# Reworking a minibinder against SecB

The target is SecB, the bacterial protein-export chaperone: MAKKETEQQPQNGQPASGAPLQIYAQYIKDLSFENPNSPESLLSNWDRPETHIEVNIQYRPLKEATNAENTYEVLLLFRIEAKNKEKDKTAFIIELAYGATVALGNIPEEHTEPVLMVEVPKVLFPFAREIIATASHQGGFPTLYMQPINFEGVYIQRLQQQQAEKGEGKNSDSKKTTAKA

The starting binder has 75 residues: EESKESKLEKKYLERLKKMLEEGLITYFQIIPYDDGIYIYINFFKTPEAGRRYYERMKEEREERRREYRGGERRR

Folding the sequences together gives this model.
């Protein structure tokens, strides 16, 4: 019988009923579009721009702001610069901070970061992708549609790189400070 | 791509390496896509580093916007 576990009632923004991840809100925190060389940037003699996209993920606990345990804001940050190589001039710049307020349920604490750095970005990315596509299209350029990002793969490679750096057994070996009595 | 690093690609690589050396980020990866699209994904070392990066991005934006309006500085 579906017993509503009272210990799983939402309180202070915590997830209900042991769900591992609940998203309470999604939002554009910040969005900017610039096309500083219009209308020239839209002429047919401008070659297709070279586009560089910085993607960043950050999160912060919200317990001080909300008094709710296990709640976080996750931001997916994009800085997109499209530049005409031949003319060395900006075609457009898009900056987007796309966010979510999430609550984590009954999961081991060591799984907190993977959920925030992999699972949440996977959920947010399609929305951010569409915002970027719309901004570029409304800016008069061919629609910029980002391909999927393998957030899990990138995160795992980061962990493997960190382990390789530690696997040499060099914890604090390069410089020892010995206190002299 | 495979033809060689562009000036813009080199600029982004230098920027990311500098952030890594300064301890702002702990890792970055470059994911080239077709048609001259490059994605640089990185991970901040701390939440504070992430906030500093975001504030710096907004400051740089404001400088660009002032230049668009004719570069009005305190006269």

The site centres on an exposed strand edge of SecB, where T51, I53 and V55 pair with the binder's second strand. The binder's first helix lies over SecB's H52, E54, E81 and K83, and its second crosses the sheet toward SecB's D30, E34 and E95. Across the paired strands, the binder meets SecB's M117 and the helix bearing V154 and R158.

All structures and binding outcomes here are computed, not measured. Each trial alters the reference, meaning the best design so far, and changes always refer to binder residues.

## Trial 1: I37T

Benchmarked against the starting design, the I37T variant ranks higher for predicted binding. On the second strand, isoleucine only grazes SecB's T51, I53 and L144, whereas threonine settles against T51 and I53. Further along, binder N42 gains a backbone hydrogen bond to SecB's I57, although hydrogen bonds to SecB's Q147 and Q157 lapse. A smaller side chain that is still β-branched may let the strands seat better. I37T is carried forward.

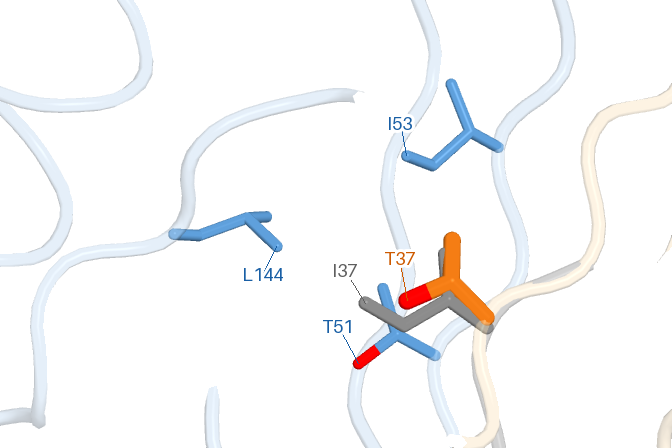
I37T beside SecB's T51, I53 and L144, with the old side chain gray, the new one orange and target residues blue. Only one of the repeated predictions is pictured each time, with dashes for its possible hydrogen bonds; the text goes by what most predictions agree on, which may be fewer bonds.

## Trial 2: Y33H + F43M + P47N

Once Y33H + F43M + P47N is introduced, the modelled interaction weakens. Histidine keeps the first strand's contact with SecB's Q147 but loses tyrosine's hydrogen bond to the P148 backbone. Methionine occupies much of phenylalanine's hydrophobic site, yet misses SecB's Y155. In the second helix, N47 loses a backbone hydrogen bond to SecB's Q58. Each change gives something up, so none can be singled out.

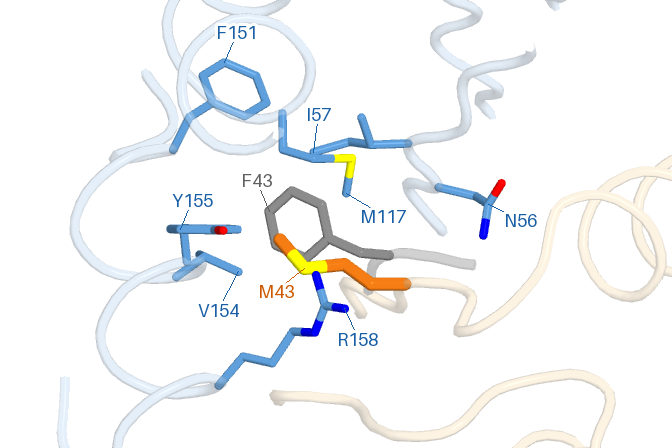
F43M among SecB's I57, M117, V154, Y155 and R158.

## Trial 3: S6N + K11Q + R65Q

The S6N + K11Q + R65Q variant's predicted affinity probably sinks below the reference. Loop residue 6 loses its hydrogen bond to SecB's E50. The glutamines give up salt bridges, from the first helix to SecB's E81 and from the second to E34, along with a hydrogen bond to S32. Neutral amides are plausibly poor substitutes for cations beside these carboxylates.

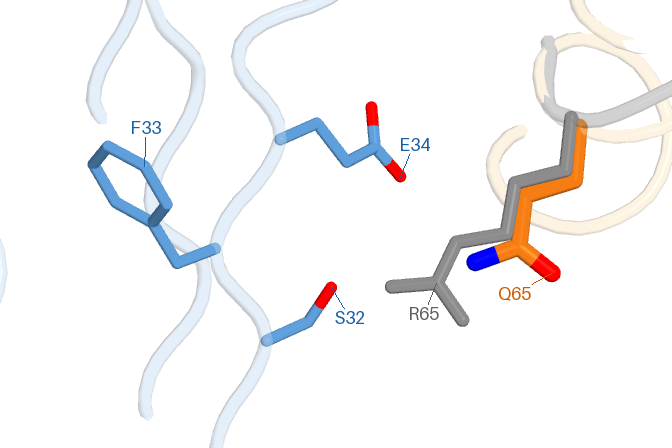
R65Q with SecB's S32, F33 and E34.

## Trial 4: S6Y + I41D

The predicted effect of S6Y + I41D is that binding gets much weaker. Tyrosine loses serine's bond to SecB's E50. On the second strand, I41 rests against SecB's V55, I57, F151 and V154; aspartate only brushes V55, and the binder shifts position. I suspect the cost of putting a charge into that greasy patch, though the two changes are not separated.

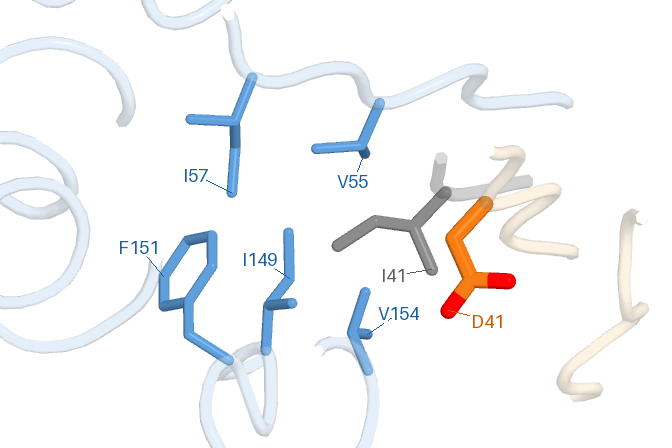
I41D facing SecB's V55, I57, I149, F151 and V154.

## Trial 5: Y54Q

Set against the reference, Y54Q ranks about equally for predicted binding. This second-helix tyrosine hydrogen-bonds to SecB's D30 and covers L77 and A97, while glutamine retains only L77. Binder Q29 regains its bond to SecB's Q157, which may compensate. The ring appears dispensable, but the reference keeps it.

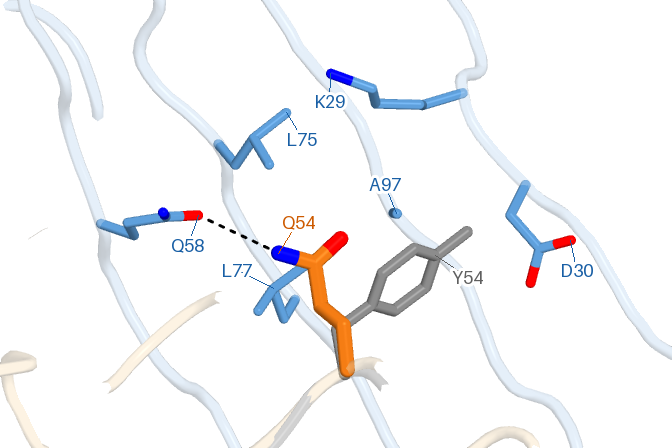
Y54Q near SecB's D30, L77 and A97.

## Trial 6: T26S + Y54Q

With T26S + Y54Q introduced, the modelled interaction persists essentially unaltered. Q54 again keeps only SecB's L77. On the first strand, threonine and serine both merely skim SecB's R158 and Q162, so the missing methyl group probably has little to do. Neither change is kept.

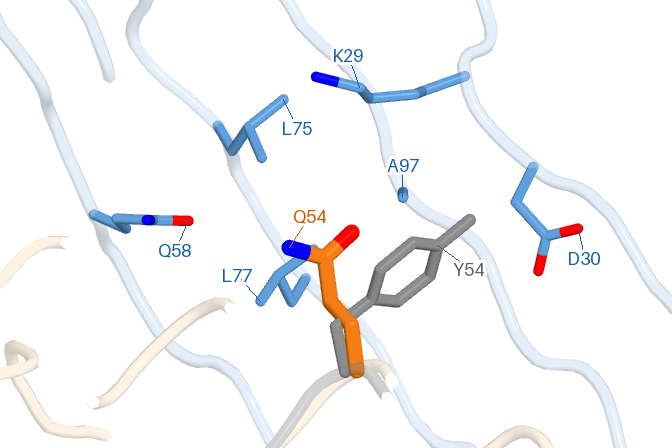
Y54Q with SecB's D30, Q58, L77 and A97.

## Trial 7: E9A + G50N + R51E

The E9A + G50N + R51E variant's predicted affinity probably rises above the reference. In the second helix, G50 and R51 hardly reach SecB's Q58. N50 now lies against it and makes a hydrogen bond through the binder's backbone, while E51 has no stable partner. Position 9, in the first helix, stays marginal to SecB's H52, and binder K11 loses its bridge to SecB's E81. N50 offers the most visible explanation, but it is not isolated. All three changes go forward.

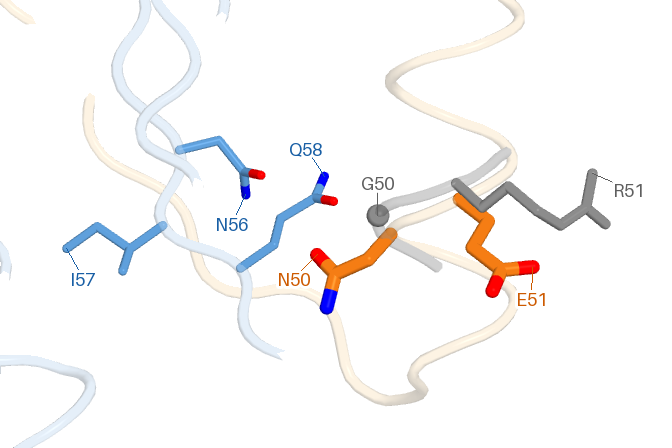
G50N and R51E beside SecB's N56, I57 and Q58.

## Trial 8: L16F + N42L

The expected effect of L16F + N42L is that binding gets stronger. Phenylalanine reaches from the first helix to SecB's E54, where leucine has no lasting contact. L42 restores a backbone hydrogen bond to SecB's V55 that has lapsed in the reference, and binder N50 picks up SecB's N56. Since that restored bond belongs to the main chain, leucine may help by steadying the strand. Both changes join the reference, with the credit undivided.

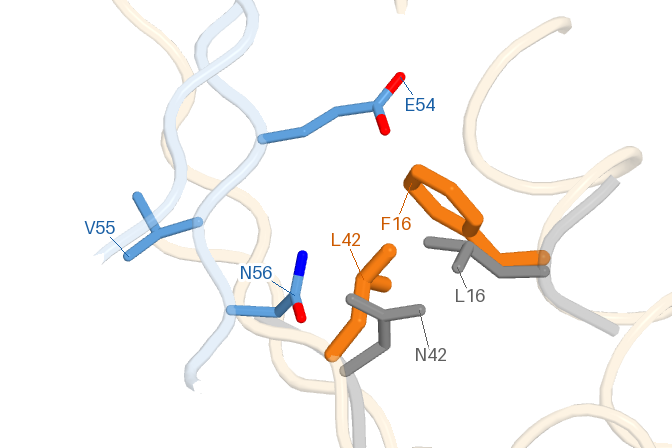
N42L and L16F with SecB's E54, V55 and N56.

## Trial 9: I41M

Compared with the reference, I41M ranks about level for predicted binding. Isoleucine now leans on SecB's V154, and methionine also reaches V55, I149 and F151. The broader contact brings no clear gain, perhaps because methionine is more flexible. The patch seems to accept either hydrophobic shape, and I41 stays.

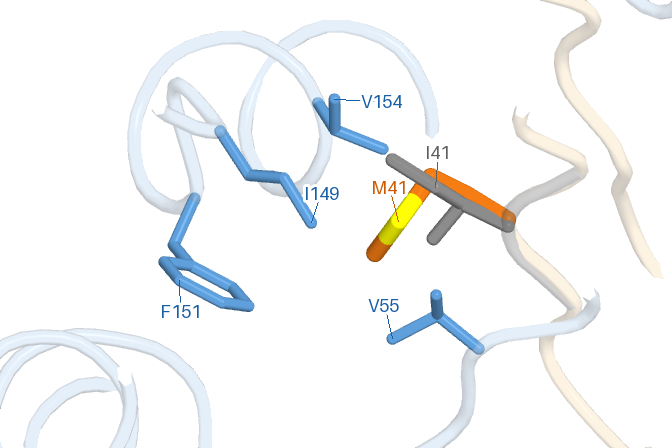
I41M among SecB's V55, I149, F151 and V154.

## Trial 10: Y40H + L42D + N50Y

Once Y40H + L42D + N50Y is introduced, the modelled interaction weakens sharply. H40 preserves strand pairing but loses the hydrogen bond to SecB's H52. D42 bonds to SecB's N56, yet puts a negative charge beside E54, which loses its salt bridge to binder R15. Y50 spreads over SecB's Q58, L75 and L77 at the expense of asparagine's hydrogen bonds to N56, Q58 and the I57 backbone. Repulsion and lost polar contacts could both contribute.

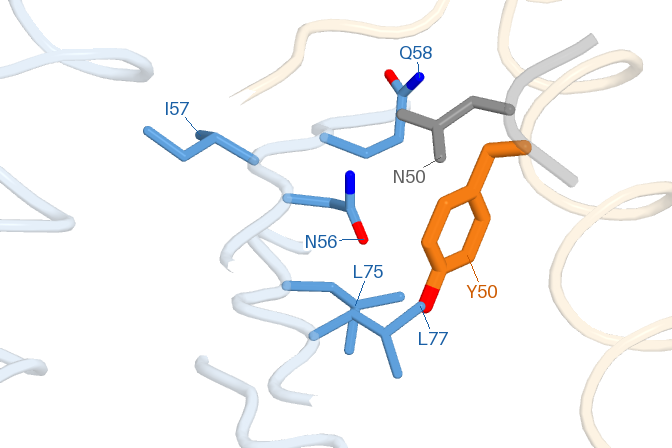
N50Y with SecB's N56, I57, Q58, L75 and L77.

## Trial 11: Y27D + M57R + R61N

The Y27D + M57R + R61N variant's predicted affinity falls far below the reference. On the first strand, Y27 lies along SecB's Q157, R158 and Q161, and aspartate keeps only Q161. In the second helix, N61 forfeits arginine's salt bridges to SecB's D30 and E95. R57 gives up methionine's contact with E95 and bridges to SecB's E54, but sits near the like-charged R79, while binder R15 loses E54. The new bridge may simply displace an existing one.

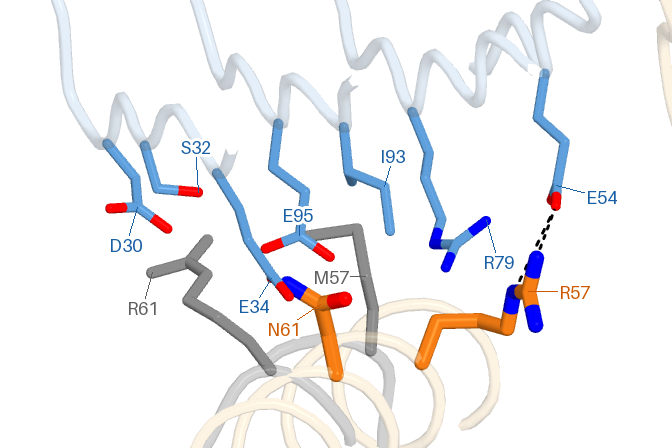
R61N and M57R near SecB's D30, E54, R79 and E95.

## Trial 12: Y27R + Y40L + Y54E

The predicted effect of Y27R + Y40L + Y54E is weaker binding. R27, like aspartate before it, retains only SecB's Q161. L40 maintains strand pairing and touches SecB's H52 and E54, but its side chain cannot hydrogen-bond. Position 54 trades its bond to SecB's D30 for one to N56. Given the tolerance for Y54Q, I lean toward the other two tyrosines as the cause, though glutamate's charge could also matter.

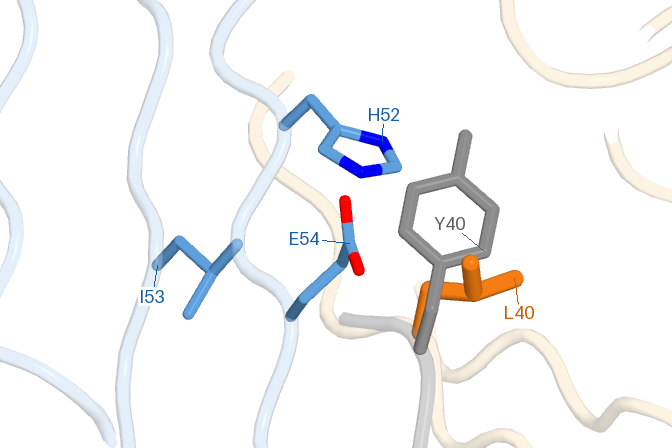
Y40L beside SecB's H52, I53 and E54.

## Trial 13: N50W + Y53K + R61E

Benchmarked against the reference, N50W + Y53K + R61E ranks lower for predicted binding. Tryptophan covers SecB's Q58, L75 and L77 and still bonds to N56, but loses the bonds to I57 and Q58. In the same helix, K53 replaces a hydrogen bond to SecB's E54 with a salt bridge. E61 swaps arginine's salt bridges for a position among SecB's acidic D30, E34 and E95, a mismatch that may outweigh any gain.

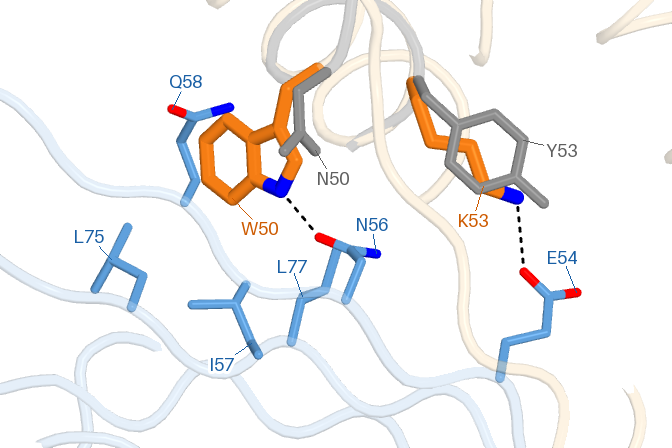
N50W and Y53K with SecB's E54, N56, Q58, L75 and L77.

## Trial 14: L8F

With L8F in place, the modelled interaction is about as strong as before. Leucine in the first helix rests on SecB's H52 and K83. Phenylalanine adds K85 and D88, and binder K7 bridges to that aspartate. These flexible, charged partners may offer little reward for extra coverage, and L8 stays.

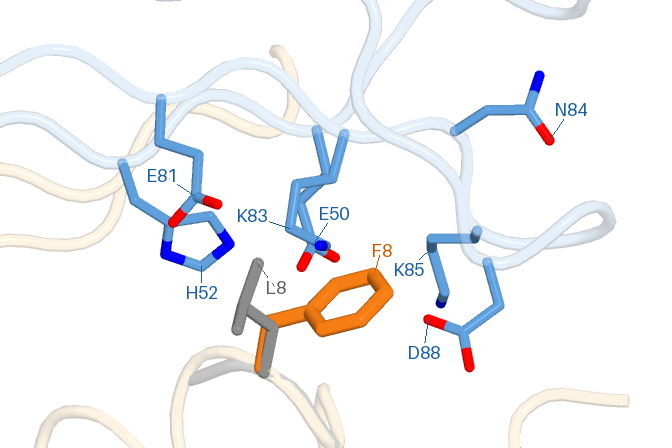
L8F near SecB's H52, K83, K85 and D88.

## Trial 15: G36S + F44E

The G36S + F44E variant's predicted affinity probably drops below the reference. The changes lie at opposite ends of the second strand. S36 keeps the backbone bond to SecB's T51, while E44 leaves phenylalanine's contact with N56 and makes a backbone hydrogen bond to SecB's R158. Binder T37 and F43 lose SecB's I53 and Y155 respectively, suggesting that either change, or both, unsettles the strand.

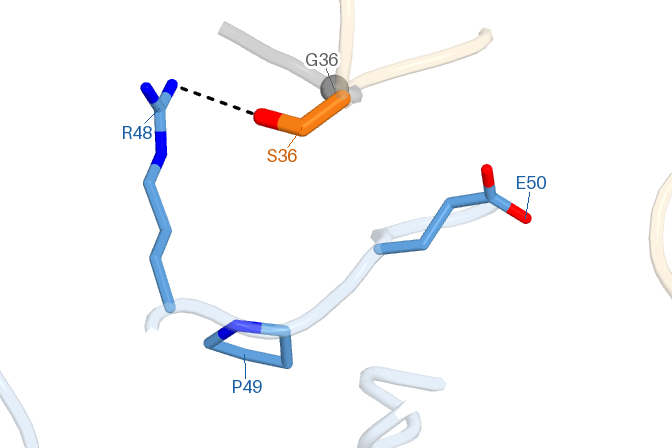
G36S beside SecB's R48, P49 and E50.

## Trial 16: L8I + T26S

The expected effect of L8I + T26S is that binding gets neither appreciably stronger nor weaker. Isoleucine keeps SecB's H52 and K83 and adds K85, while S26 remains peripheral. Binder Y12 loses its hydrogen bond to SecB's R79 without evident cost. Position 8 again seems tolerant of different hydrophobic shapes, and the reference stands.

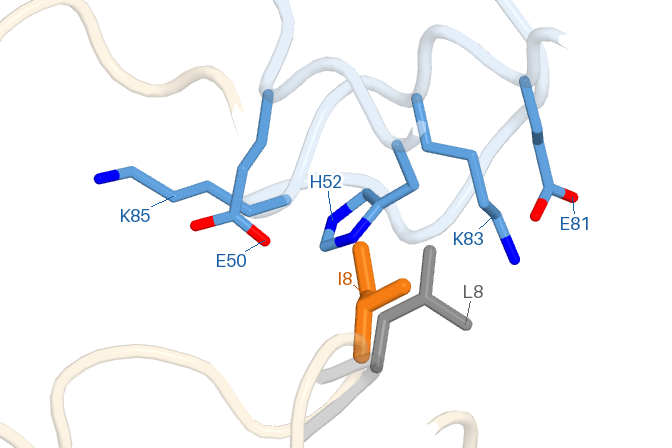
L8I with SecB's H52, K83 and K85.

## Trial 17: S6K + T26Y

Against the reference, S6K + T26Y ranks lower for predicted binding. K6 loses serine's bond to SecB's E50 and forms no salt bridge instead. Y26 reaches SecB's Q161 and Q162 and bonds to the R158 backbone, but binder Y27 and Q29 lose SecB's R158 and V154. The new ring may gain its contacts at its neighbours' expense, although S6K could equally be responsible.

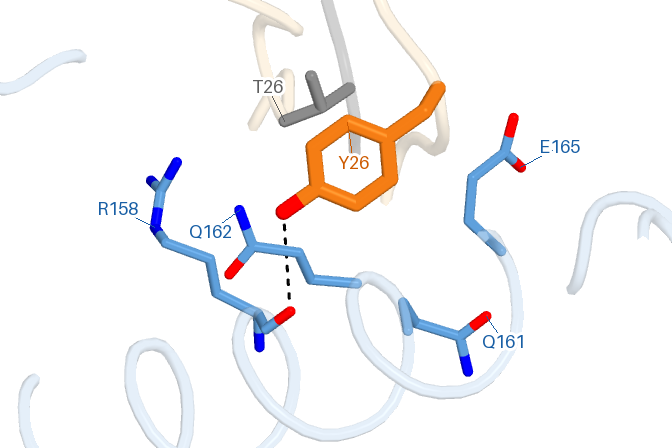
T26Y beside SecB's R158, Q161, Q162 and E165.

## The resulting design

The best design overall comes from trial 8 and carries E9A + L16F + I37T + N42L + G50N + R51E. Its predicted binding is far better than the start's, and its interface is modelled with confidence.

Its sequence is: EESKESKLAKKYLERFKKMLEEGLITYFQIIPYDDGTYIYILFFKTPEANERYYERMKEEREERRREYRGGERRR

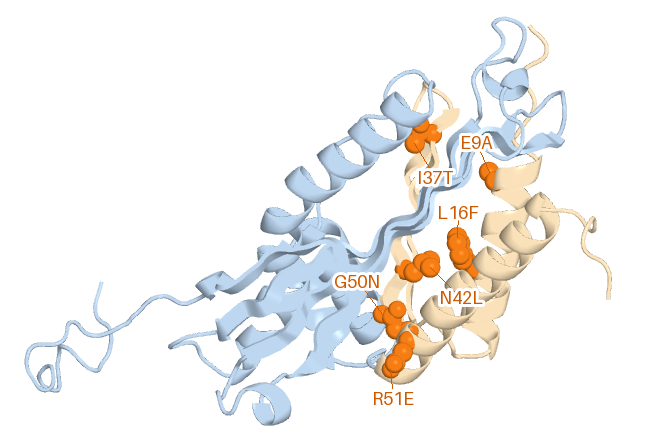
The final complex, with SecB pale blue, the binder pale orange and side chains that differ from the start as orange spheres.

## What SecB wants from a binder

The predictions favor a strand that pairs with SecB's T51, I53 and V55 through binder positions 36, 38, 40 and 42. Threonine at 37 is the only gain shown in isolation. Toward SecB's V154 patch, they favor hydrophobic residues: isoleucine or methionine at 41, with phenylalanine at 43. Binder Y27 along SecB's helix and Y40 against its H52 look worth preserving, as does the L42 and F16 pair near SecB's E54.

Across the sheet, the models favor matched polar groups. Binder N50 bonds to SecB's N56, I57 and Q58, R15 pairs with SecB's E54, and R61, R64 and R65 meet the acidic group of D30, E34 and E95. Binder S6 holds SecB's E50, which none of its replacements manages.

Variants with acids at binder positions 41, 42, 44 or 61, or large rings at 50, are all predicted to bind less well, though each carries other changes. Binder position 8 accepts several hydrophobic residues, 26 accepts serine and 54 accepts glutamine. Added contact area alone earns little in these models, especially when it displaces existing hydrogen bonds.